The starting design is an antibody Fv that sits against a largely helical face of its target, a GYD domain-containing protein.

Target sequence: MKGIKDAPAHVEESKKAFAAVGCKMVAHYFVMGEYDAVAIVEAPSDEVLMTHMAGVGARGEIRTTTLRAFPTEEFAEMVKKLP

Starting design: VH: QVQLVQSGAEVKKPGSSVKVSCKASGGSISGDQISWVRQAPGQGLEWMGWIVPIYGTTNYAQKFQGRVIITADESSNTAYMELNSLKSEDTAVYYCAKIDDDDDDDDDYDRYYALDIWGQGTMVTVSS VL: DIVLTQTPLSLPVSLGDQASISCRSSQSLLDSDGNTYLHWYLQKPGQSPKLLIYKVSNRHSGVPDRFSGSGSGTDFTLKISRVEAEDLGVYFCSQVRQALIYTFGAGTKLELK

The predicted pose of the binder on its target:
């Protein structure tokens, strides 16, 4: 828990850096459970996001698990394509 | 308020490398995008690539992929551009430039991706 | 692989003239977010480029209102309503799309007749 008092400022700097590569952190939550935080990020492509996330991980300060997410309305359109 | 100051002019031989520095003052560039743009004598502007220093994220123009390495040192607030295997066609003024600041109070950090602050340029001459 | 074509490449003027510079893109610059990231820069002799207009029509801080930008899709225009001596130099249009890859037009030199 090193630097917990500085964590909100680190989130703001991270938001700035995501924006600098064309991504947008649309939500961030500090959470309780097996994870410490959850973020929702919009990105222009999987490649841009994963390149940036490799840089995030290379600092050795946080560990990340990335999930591809679909808003409910997008998932609904995908389901219409099922036989 | 941020100012970018570049290293001095260089004369190089074909086949060698050059590394140009871009030091920022008046604000941190850690979370910003820093681009490198060159201009051959009497010619237009040519984008080479950018870096976001905090995470080392880079993107290179395809023309320079494999020859250009853009890096940054957060402790010195300095970005670097290294161009390898120099040719006479690489004779140019090399600029660093920082994207626009988000000056509104929203927490989205919406950017225009315009190159707002420019360094003074570094002349690199490649001659045999 | 977006190409920006500027016309004219040289624009001789007298002070007080109206000037008009065209930038045409090889493909639409309308982004999926509804924005158009087309920018204009002025490079005065012996100086670094300076941002003049961002996102088609927005003047950067300190830019006089005699400068205006317009256009959409593939066709964009920079106008100077009354050219002053400080306006002389080379004007570049620029686009940034698709993983933030930048391209520039070849430039338009605004010079005295």
């Amino acid at each position: 828990m090193k630097g917990i008092k500085d964590a909100p400022a680190h989130v703001e700097e991270s938001k700035k850096a995501f924006a600098a590569v064309g991504c947008k952190m649309v939500a961030h939550y500090f959470v309780m459970g097996e994870y410490d935080a959850v973020a929702i990020v919009e990105a222009p492509s999987d490649e841009v996001l994963m390149t940036h996330m490799a840089g995030v991980g290379a600092r050795g300060e946080i560990r990340t698990t990335t999930l591809r997410a679909f808003p409910t309305e997008e998932f609904a359109e995908m389901v219409k394509k099922l036989p | 308020q941020v100012q970018l100051v570049q290293s001095g002019a260089e004369v190089k031989k074909p086949g060698s490398s050059v590394k140009v520095s871009c030091k920022a003052s008046g604000g941190s560039i850690s979370g910003d995008q820093i681009s490198w743009v060159r201009q051959a004598p009497g010619q237009g502007l040519e984008w080479m690539g950018w870096i976001v220093p905090i995470y080392g994220t880079t993107n290179y123009a395809q023309k320079f992929q494999g020859r250009v390495i853009i890096t940054a040192d957060e402790s010195s607030n300095t970005a670097y551009m290294e161009l390898n295997s120099l040719k006479s066609e690489d004779t140019a003024v090399y600029y660093c430039a920082k994207i626009d600041d988000d000056d509104d109070d929203d927490d989205d950090y919406d950017r225009y991706y315009a190159l707002d602050i420019w360094g003074q340029g570094t002349m690199v001459t490649v001659s045999s | 692989d977006i190409v920006l074509t500027q016309t004219p490449l040289s624009l001789p003027v007298s002070l007080g003239d109206q000037a008009s510079i065209s930038c045409r893109s090889s493909q639409s610059l309308l982004d999926s977010d509804g924005n158009t990231y087309l920018h204009w820069y002025l490079q005065k002799p012996g100086q670094s480029p300076k941002l003049l207009i961002y996102k088609v029509s927005n003047r950067h801080s300190g830019v006089p209102d005699r400068f205006s930008g317009s256009g959409s899709g593939t066709d964009f225009t920079l106008k100077i309503s009354r050219v002053e001596a400080e306006d002389l130099g080379v004007y570049f249009c620029s686009q940034v799309r698709q993983a933030l890859i930048y391209t520039f037009g070849a430039g338009t030199k605004l010079e005295l007749k």

Numbering runs sequentially along each chain, without an antibody numbering scheme. All structures and binding effects here come from computation, not measurement.

The heavy chain makes most of the contacts. Its CDR-H2 loop lies across target A17, V21, H52 and V56, CDR-H1 meets target E13, K16 and A20, and CDR-H3 offers aspartates to target K15 and K24. Light L100 rests on target V21.

How does heavy S30Y with D108Q look for binding? Poor; predicted binding deteriorates. Heavy S30 starts with a hydrogen bond to target E13, and heavy D108 with a salt bridge to target K24, which neutral glutamine cannot form. The mutant cannot be placed reliably, so its contacts are unknown. The starting design remains the baseline.

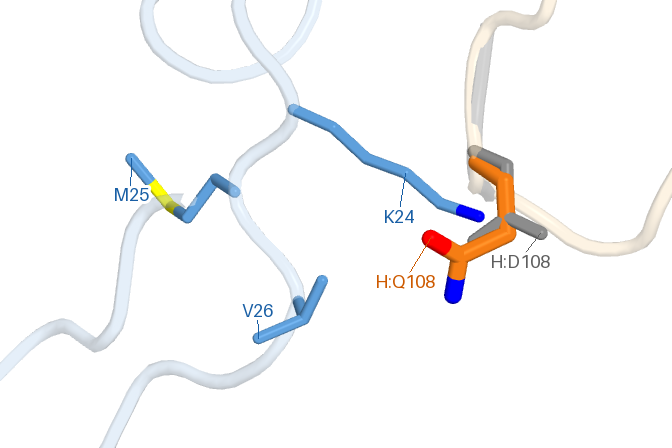
Heavy D108Q is shown with the old side chain in gray, the new one in orange, and target K24, M25 and V26 in blue. Throughout, dashed lines are the polar contacts of just the one model drawn; the text follows the consensus of the predictions, so the two can differ.

Is the mutant with heavy I54K and Y55Q a weaker or stronger partner? Weaker, the prediction suggests. Heavy K54 gives up isoleucine's contacts with target E13 and R59. Heavy Q55 hydrogen-bonds to target H52 and the A17 backbone but lacks tyrosine's broad packing, and the antibody shifts. Two flexible polar side chains may cover this patch poorly.

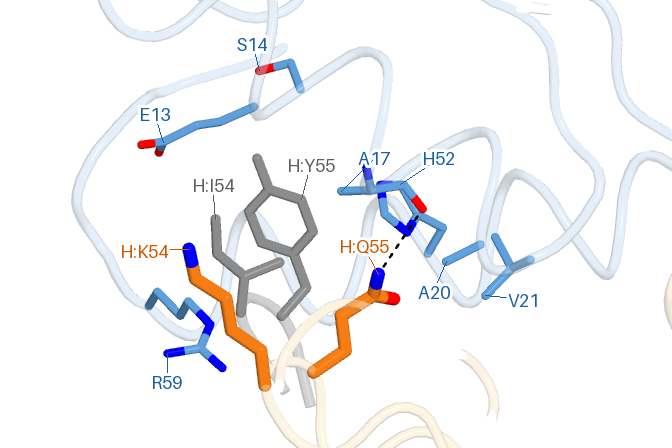
Heavy I54K and Y55Q appear with target E13, A17, H52 and R59.

Does heavy D107E damage binding? It doesn't; modelled binding is stable. The longer side chain keeps its charge, yet the salt bridge to target K15 gives way to a hydrogen bond from the antibody's backbone. That bridge seems dispensable, and the baseline stays.

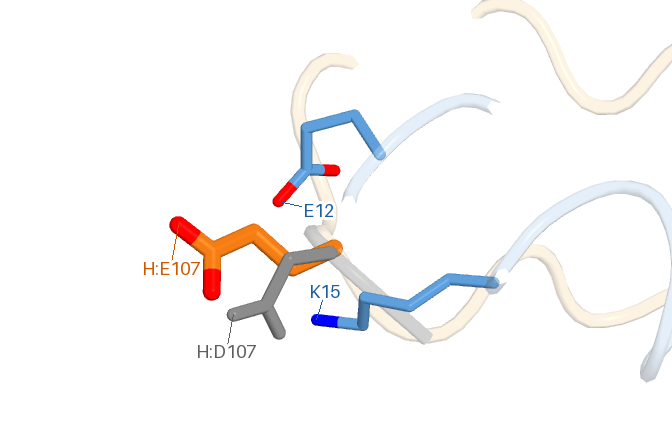
Heavy D107E is drawn beside target E12 and K15.

Is binding worse or better with heavy I54F and R111Y? Better, as computed. Where isoleucine packs only against target E13, heavy F54 spreads over target H10, E13, S14 and A17, keeping its backbone bond to target R59. Heavy Y111 removes a positive charge beside target K16 and adds packing on target A19 and A20. Broader coverage, less repulsion or both could explain the gain. Both edits join the baseline.

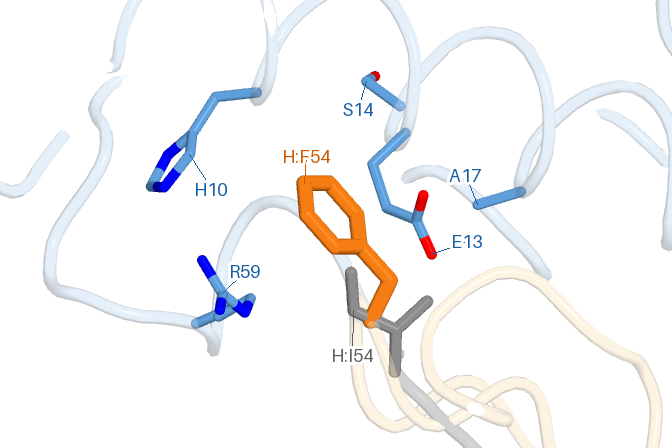
Heavy I54F is shown among target H10, E13, S14, A17 and R59.

Does binding rise after light Q98R? No, the prediction stays flat. Packing against target P44 is traded for a hydrogen bond to the target G22 backbone, apparently an even exchange. The edit is not kept.

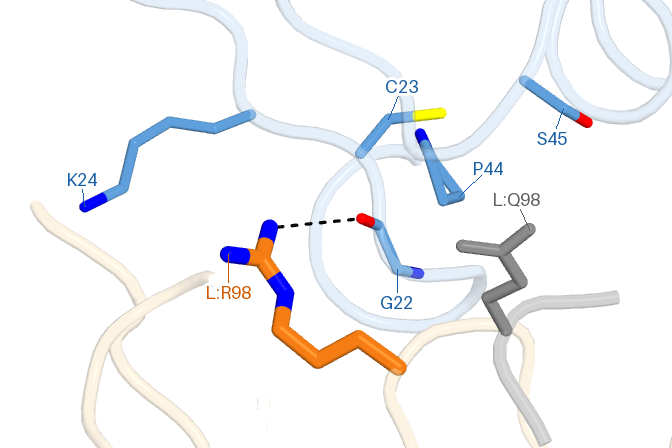
Light Q98R appears near target G22, K24 and P44.

Does heavy S30V strengthen binding? No, computed binding gets weaker. In this baseline the serine lies against target E13, which valine only grazes. A small hydroxyl group probably suits that acidic neighbor better than a branched hydrocarbon does.

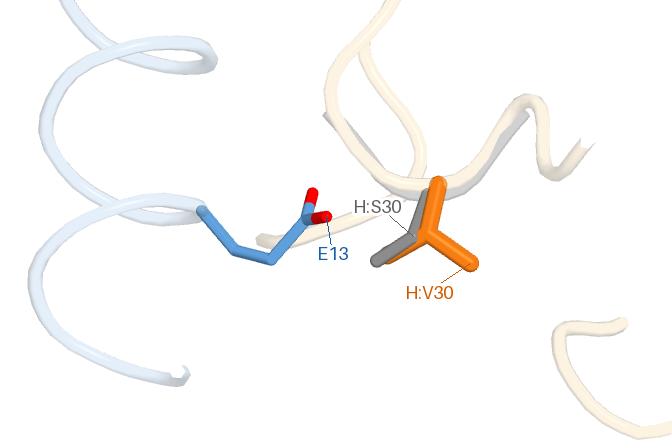
Heavy S30V is drawn with target E13.

How does heavy Y55T with Y113R look? Poor; binding is expected to deteriorate. Heavy Y55 reaches target S14, A17, F18, H52 and V56, whereas threonine covers just target G55 and V56. Heavy R113 loses tyrosine's bond to the target A19 backbone and its packing on target A20. Either loss could be responsible.

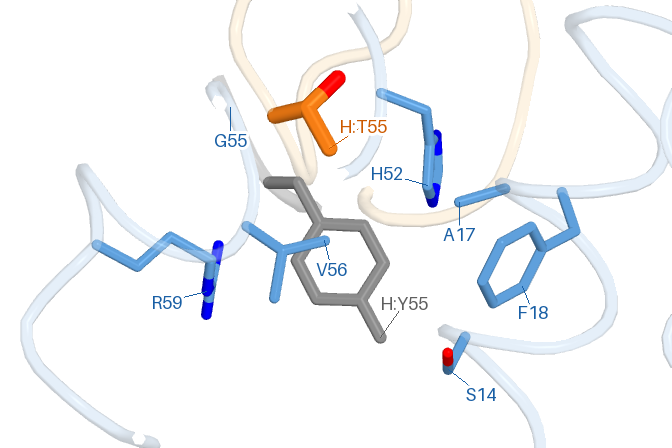
Heavy Y55T is shown with target S14, A17, H52, G55 and V56.

Do heavy G31N and light L100I make a weaker or stronger partner? Weaker, by prediction. Heavy N31 packs against target K16 and A17 in place of glycine's backbone bond to target E13, while light I100 moves from target V21 to G22. Heavy F54 also loses its packing on target E13, S14 and A17, so some of the cost may be indirect.

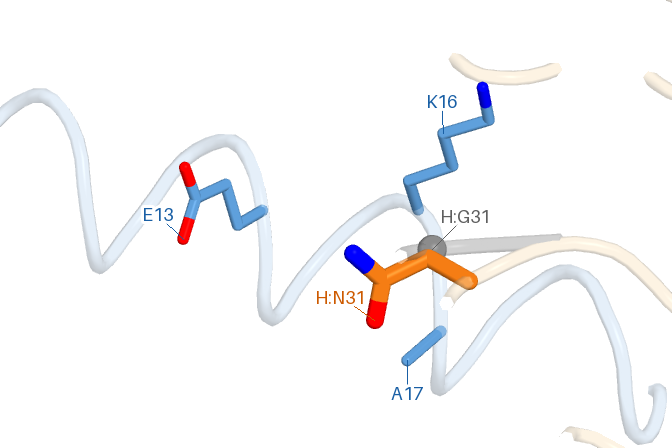
Heavy G31N appears beside target E13, K16 and A17.

Does heavy Y55E with D108S damage binding? It does; modelled binding suffers. Heavy E55 gains a salt bridge to target R59 but surrenders most of the ring's contacts, and heavy S108 loses the bridge to target K24. The new charge pair seems too little to repay those losses.

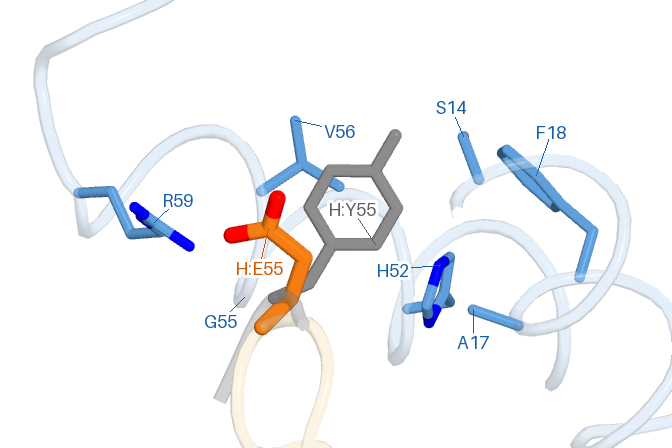
Heavy Y55E is drawn with target S14, H52, V56 and R59.

Is binding worse or better with heavy Y55S alone? Better, in the prediction. Serine gives up tyrosine's reach to target S14, A17 and F18, but hydrogen-bonds to target H52 and nestles against it and target G55. Neighboring heavy F54 now packs on target V56 and R59, so the smaller residue may let the loop settle against that helix. This mutant becomes the baseline.

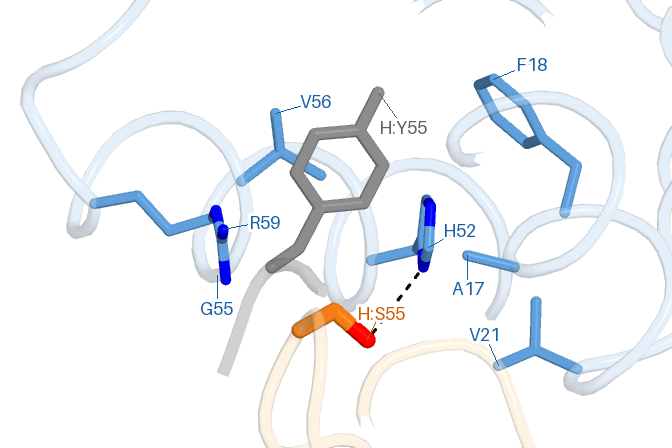
Heavy Y55S is shown with target H52, G55, V56 and R59.

Does binding rise after light Q98R on this new baseline? No, computed binding stays flat. Neither glutamine nor arginine holds a lasting contact with the target here, and glutamine is retained.

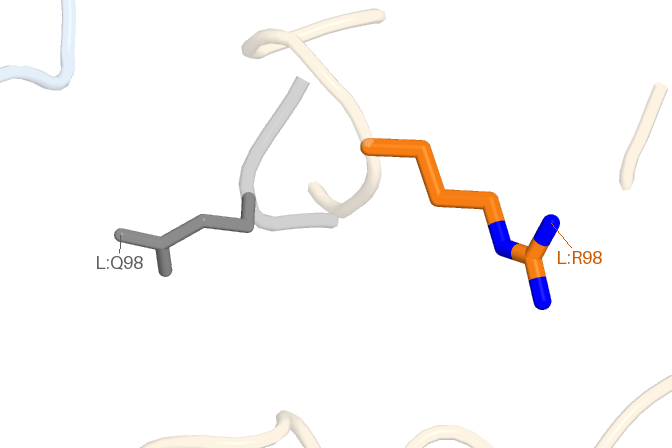
Light Q98R is shown with the old binder laid onto the new pose and no target residue close enough to draw.

Do heavy Y109L and Y111R strengthen binding? No, predicted binding stays about the same. Heavy L109 keeps target K15 but loses K16, and heavy R111 merely brushes the target alanines that tyrosine covers. Heavy I99 picks up target A20, perhaps compensating. Since arginine returns at little cost, heavy F54 may matter more in the earlier pair, though the surroundings now differ. The baseline keeps both tyrosines.

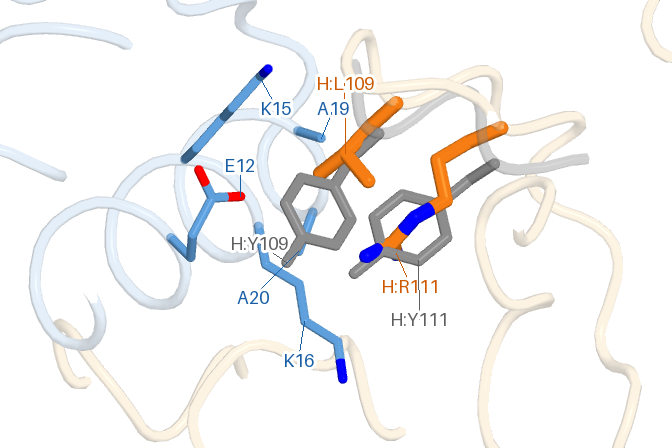
Heavy Y109L and Y111R appear with target K15, K16, A19 and A20.

How does heavy S55I with D108L look? Very poor; modelled binding deteriorates sharply. Isoleucine packs against target A17, V21, H52 and V56 but cannot make serine's hydrogen bond, and heavy F54 leaves target V56 and R59. Heavy L108 swaps the salt bridge to target K24 for contact with target V26. Added hydrophobic contact apparently fails to replace these specific interactions.

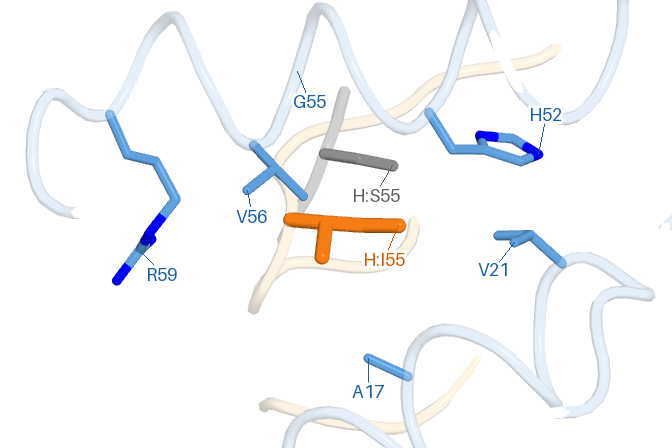
Heavy S55I is drawn among target A17, V21, H52 and V56.

Is the mutant with heavy Q33L and W50L a weaker or stronger partner? Far weaker, as computed. Heavy L33 touches target K16 instead of bonding to the target A20 backbone, and heavy L50 loses tryptophan's hold on target V21. The antibody adopts a different pose, suggesting that one or both original residues anchor it.

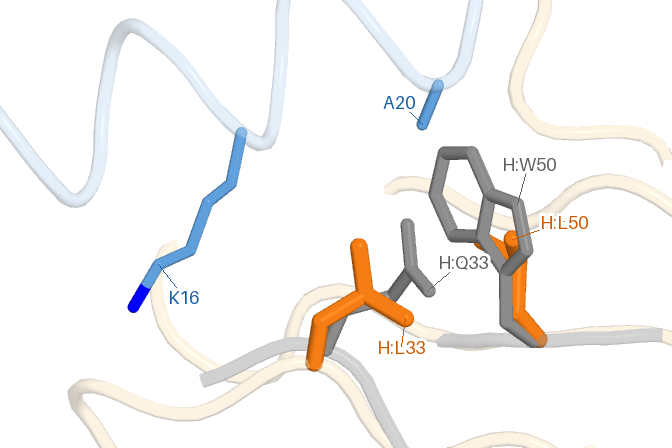
Heavy Q33L and W50L appear with target K16 and A20, the old binder laid onto the new pose.

Does heavy V52E damage binding? It does; predicted binding suffers. Valine covers target A20 and V21, while glutamate keeps only the latter. These nonpolar side chains offer a carboxylate no partner, so drawing it out of water is probably costly.

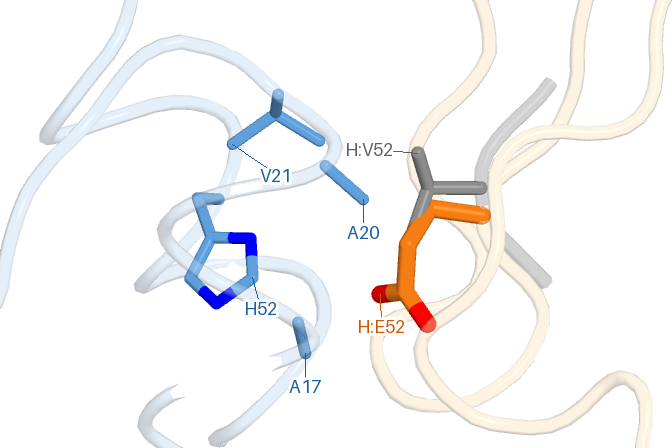
Heavy V52E is shown near target A17, A20, V21 and H52.

Is binding worse or better with heavy Q33F and S55D? Far worse, by prediction. Phenylalanine cannot reproduce glutamine's bond to the target A20 backbone, and aspartate brings a charge to serine's place beside target H52. No dependable pose emerges, so contacts cannot confirm either explanation.

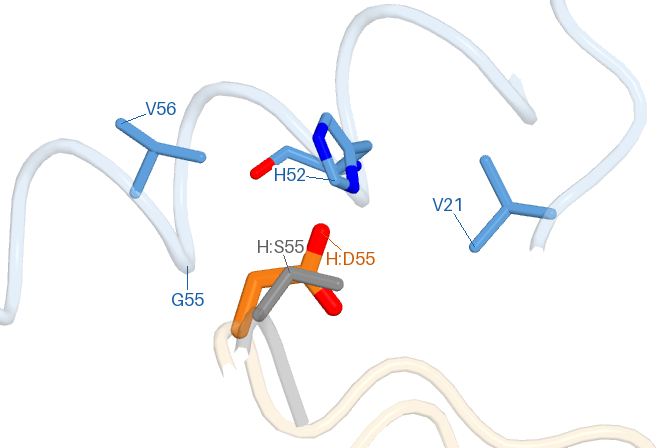
Heavy S55D is drawn with target V21, H52, G55 and V56, the mutant laid onto the earlier design's pose.

Does binding rise after heavy G31I and Q33R? Yes, modelled binding rises. Where glycine hardly meets the target, heavy I31 packs against target E13, K16 and A17, and heavy R33 preserves the hydrogen bond to the target A20 backbone. Heavy D32 loses its salt bridge to target K16, and light L100 moves from target V21 to P44. The new packing may outweigh the losses, though neither edit is tested alone. Both are kept.

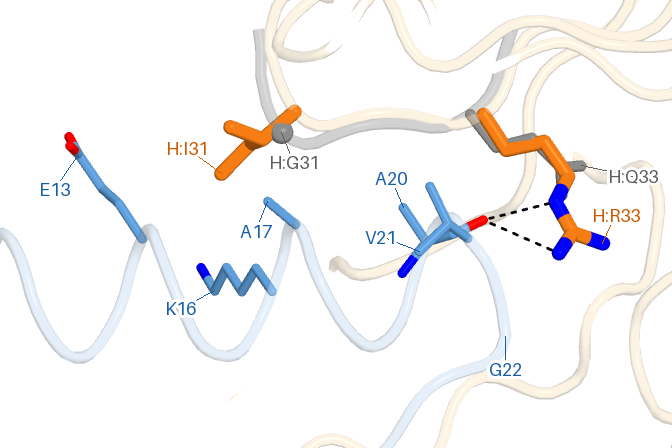
Heavy G31I and Q33R appear with target E13, K16, A17 and A20.

This last mutant is the best design overall, carrying heavy G31I, Q33R, I54F, Y55S and R111Y. It is predicted to bind far better than the start, with moderate confidence in its interface.

Final design: VH: QVQLVQSGAEVKKPGSSVKVSCKASGGSISIDRISWVRQAPGQGLEWMGWIVPFSGTTNYAQKFQGRVIITADESSNTAYMELNSLKSEDTAVYYCAKIDDDDDDDDDYDYYYALDIWGQGTMVTVSS VL: DIVLTQTPLSLPVSLGDQASISCRSSQSLLDSDGNTYLHWYLQKPGQSPKLLIYKVSNRHSGVPDRFSGSGSGTDFTLKISRVEAEDLGVYFCSQVRQALIYTFGAGTKLELK

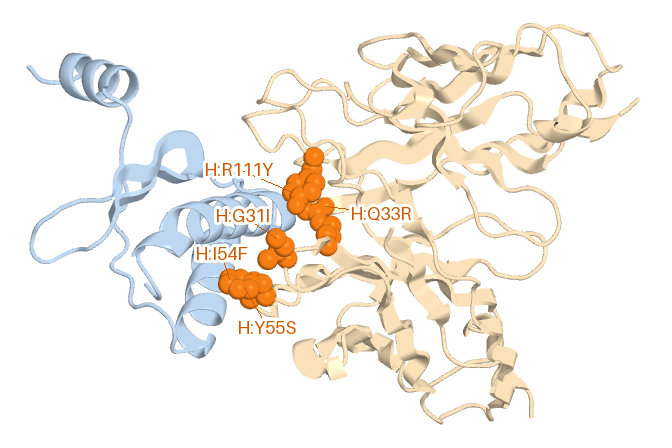
The whole final complex shows the target in pale blue, the binder in pale orange and the side chains that differ from the start as orange spheres.

What, then, does this target want? The predictions favor nonpolar cover over target A17, A19, A20 and V21, supplied by heavy I31, W50, V52, Y111 and Y113. They also favor hydrogen bonds to the exposed backbone there, from glutamine or arginine at heavy 33 and tyrosine at heavy 113. Against target H52 through R59, the preferred pairing is aromatic heavy F54 beside small, hydrogen-bonding heavy S55, with heavy E74 bridging to target R59.

The predictions disfavor an acid at heavy 52 and valine in place of heavy S30. Hydrophobic residues at heavy 33, acids or branched side chains at heavy 55, and the loss of heavy W50 or D108 also accompany weaker predicted binding, though only in paired edits, so the blame is uncertain. Heavy 107 and light 98 tolerate the replacements tried, with no predicted gain.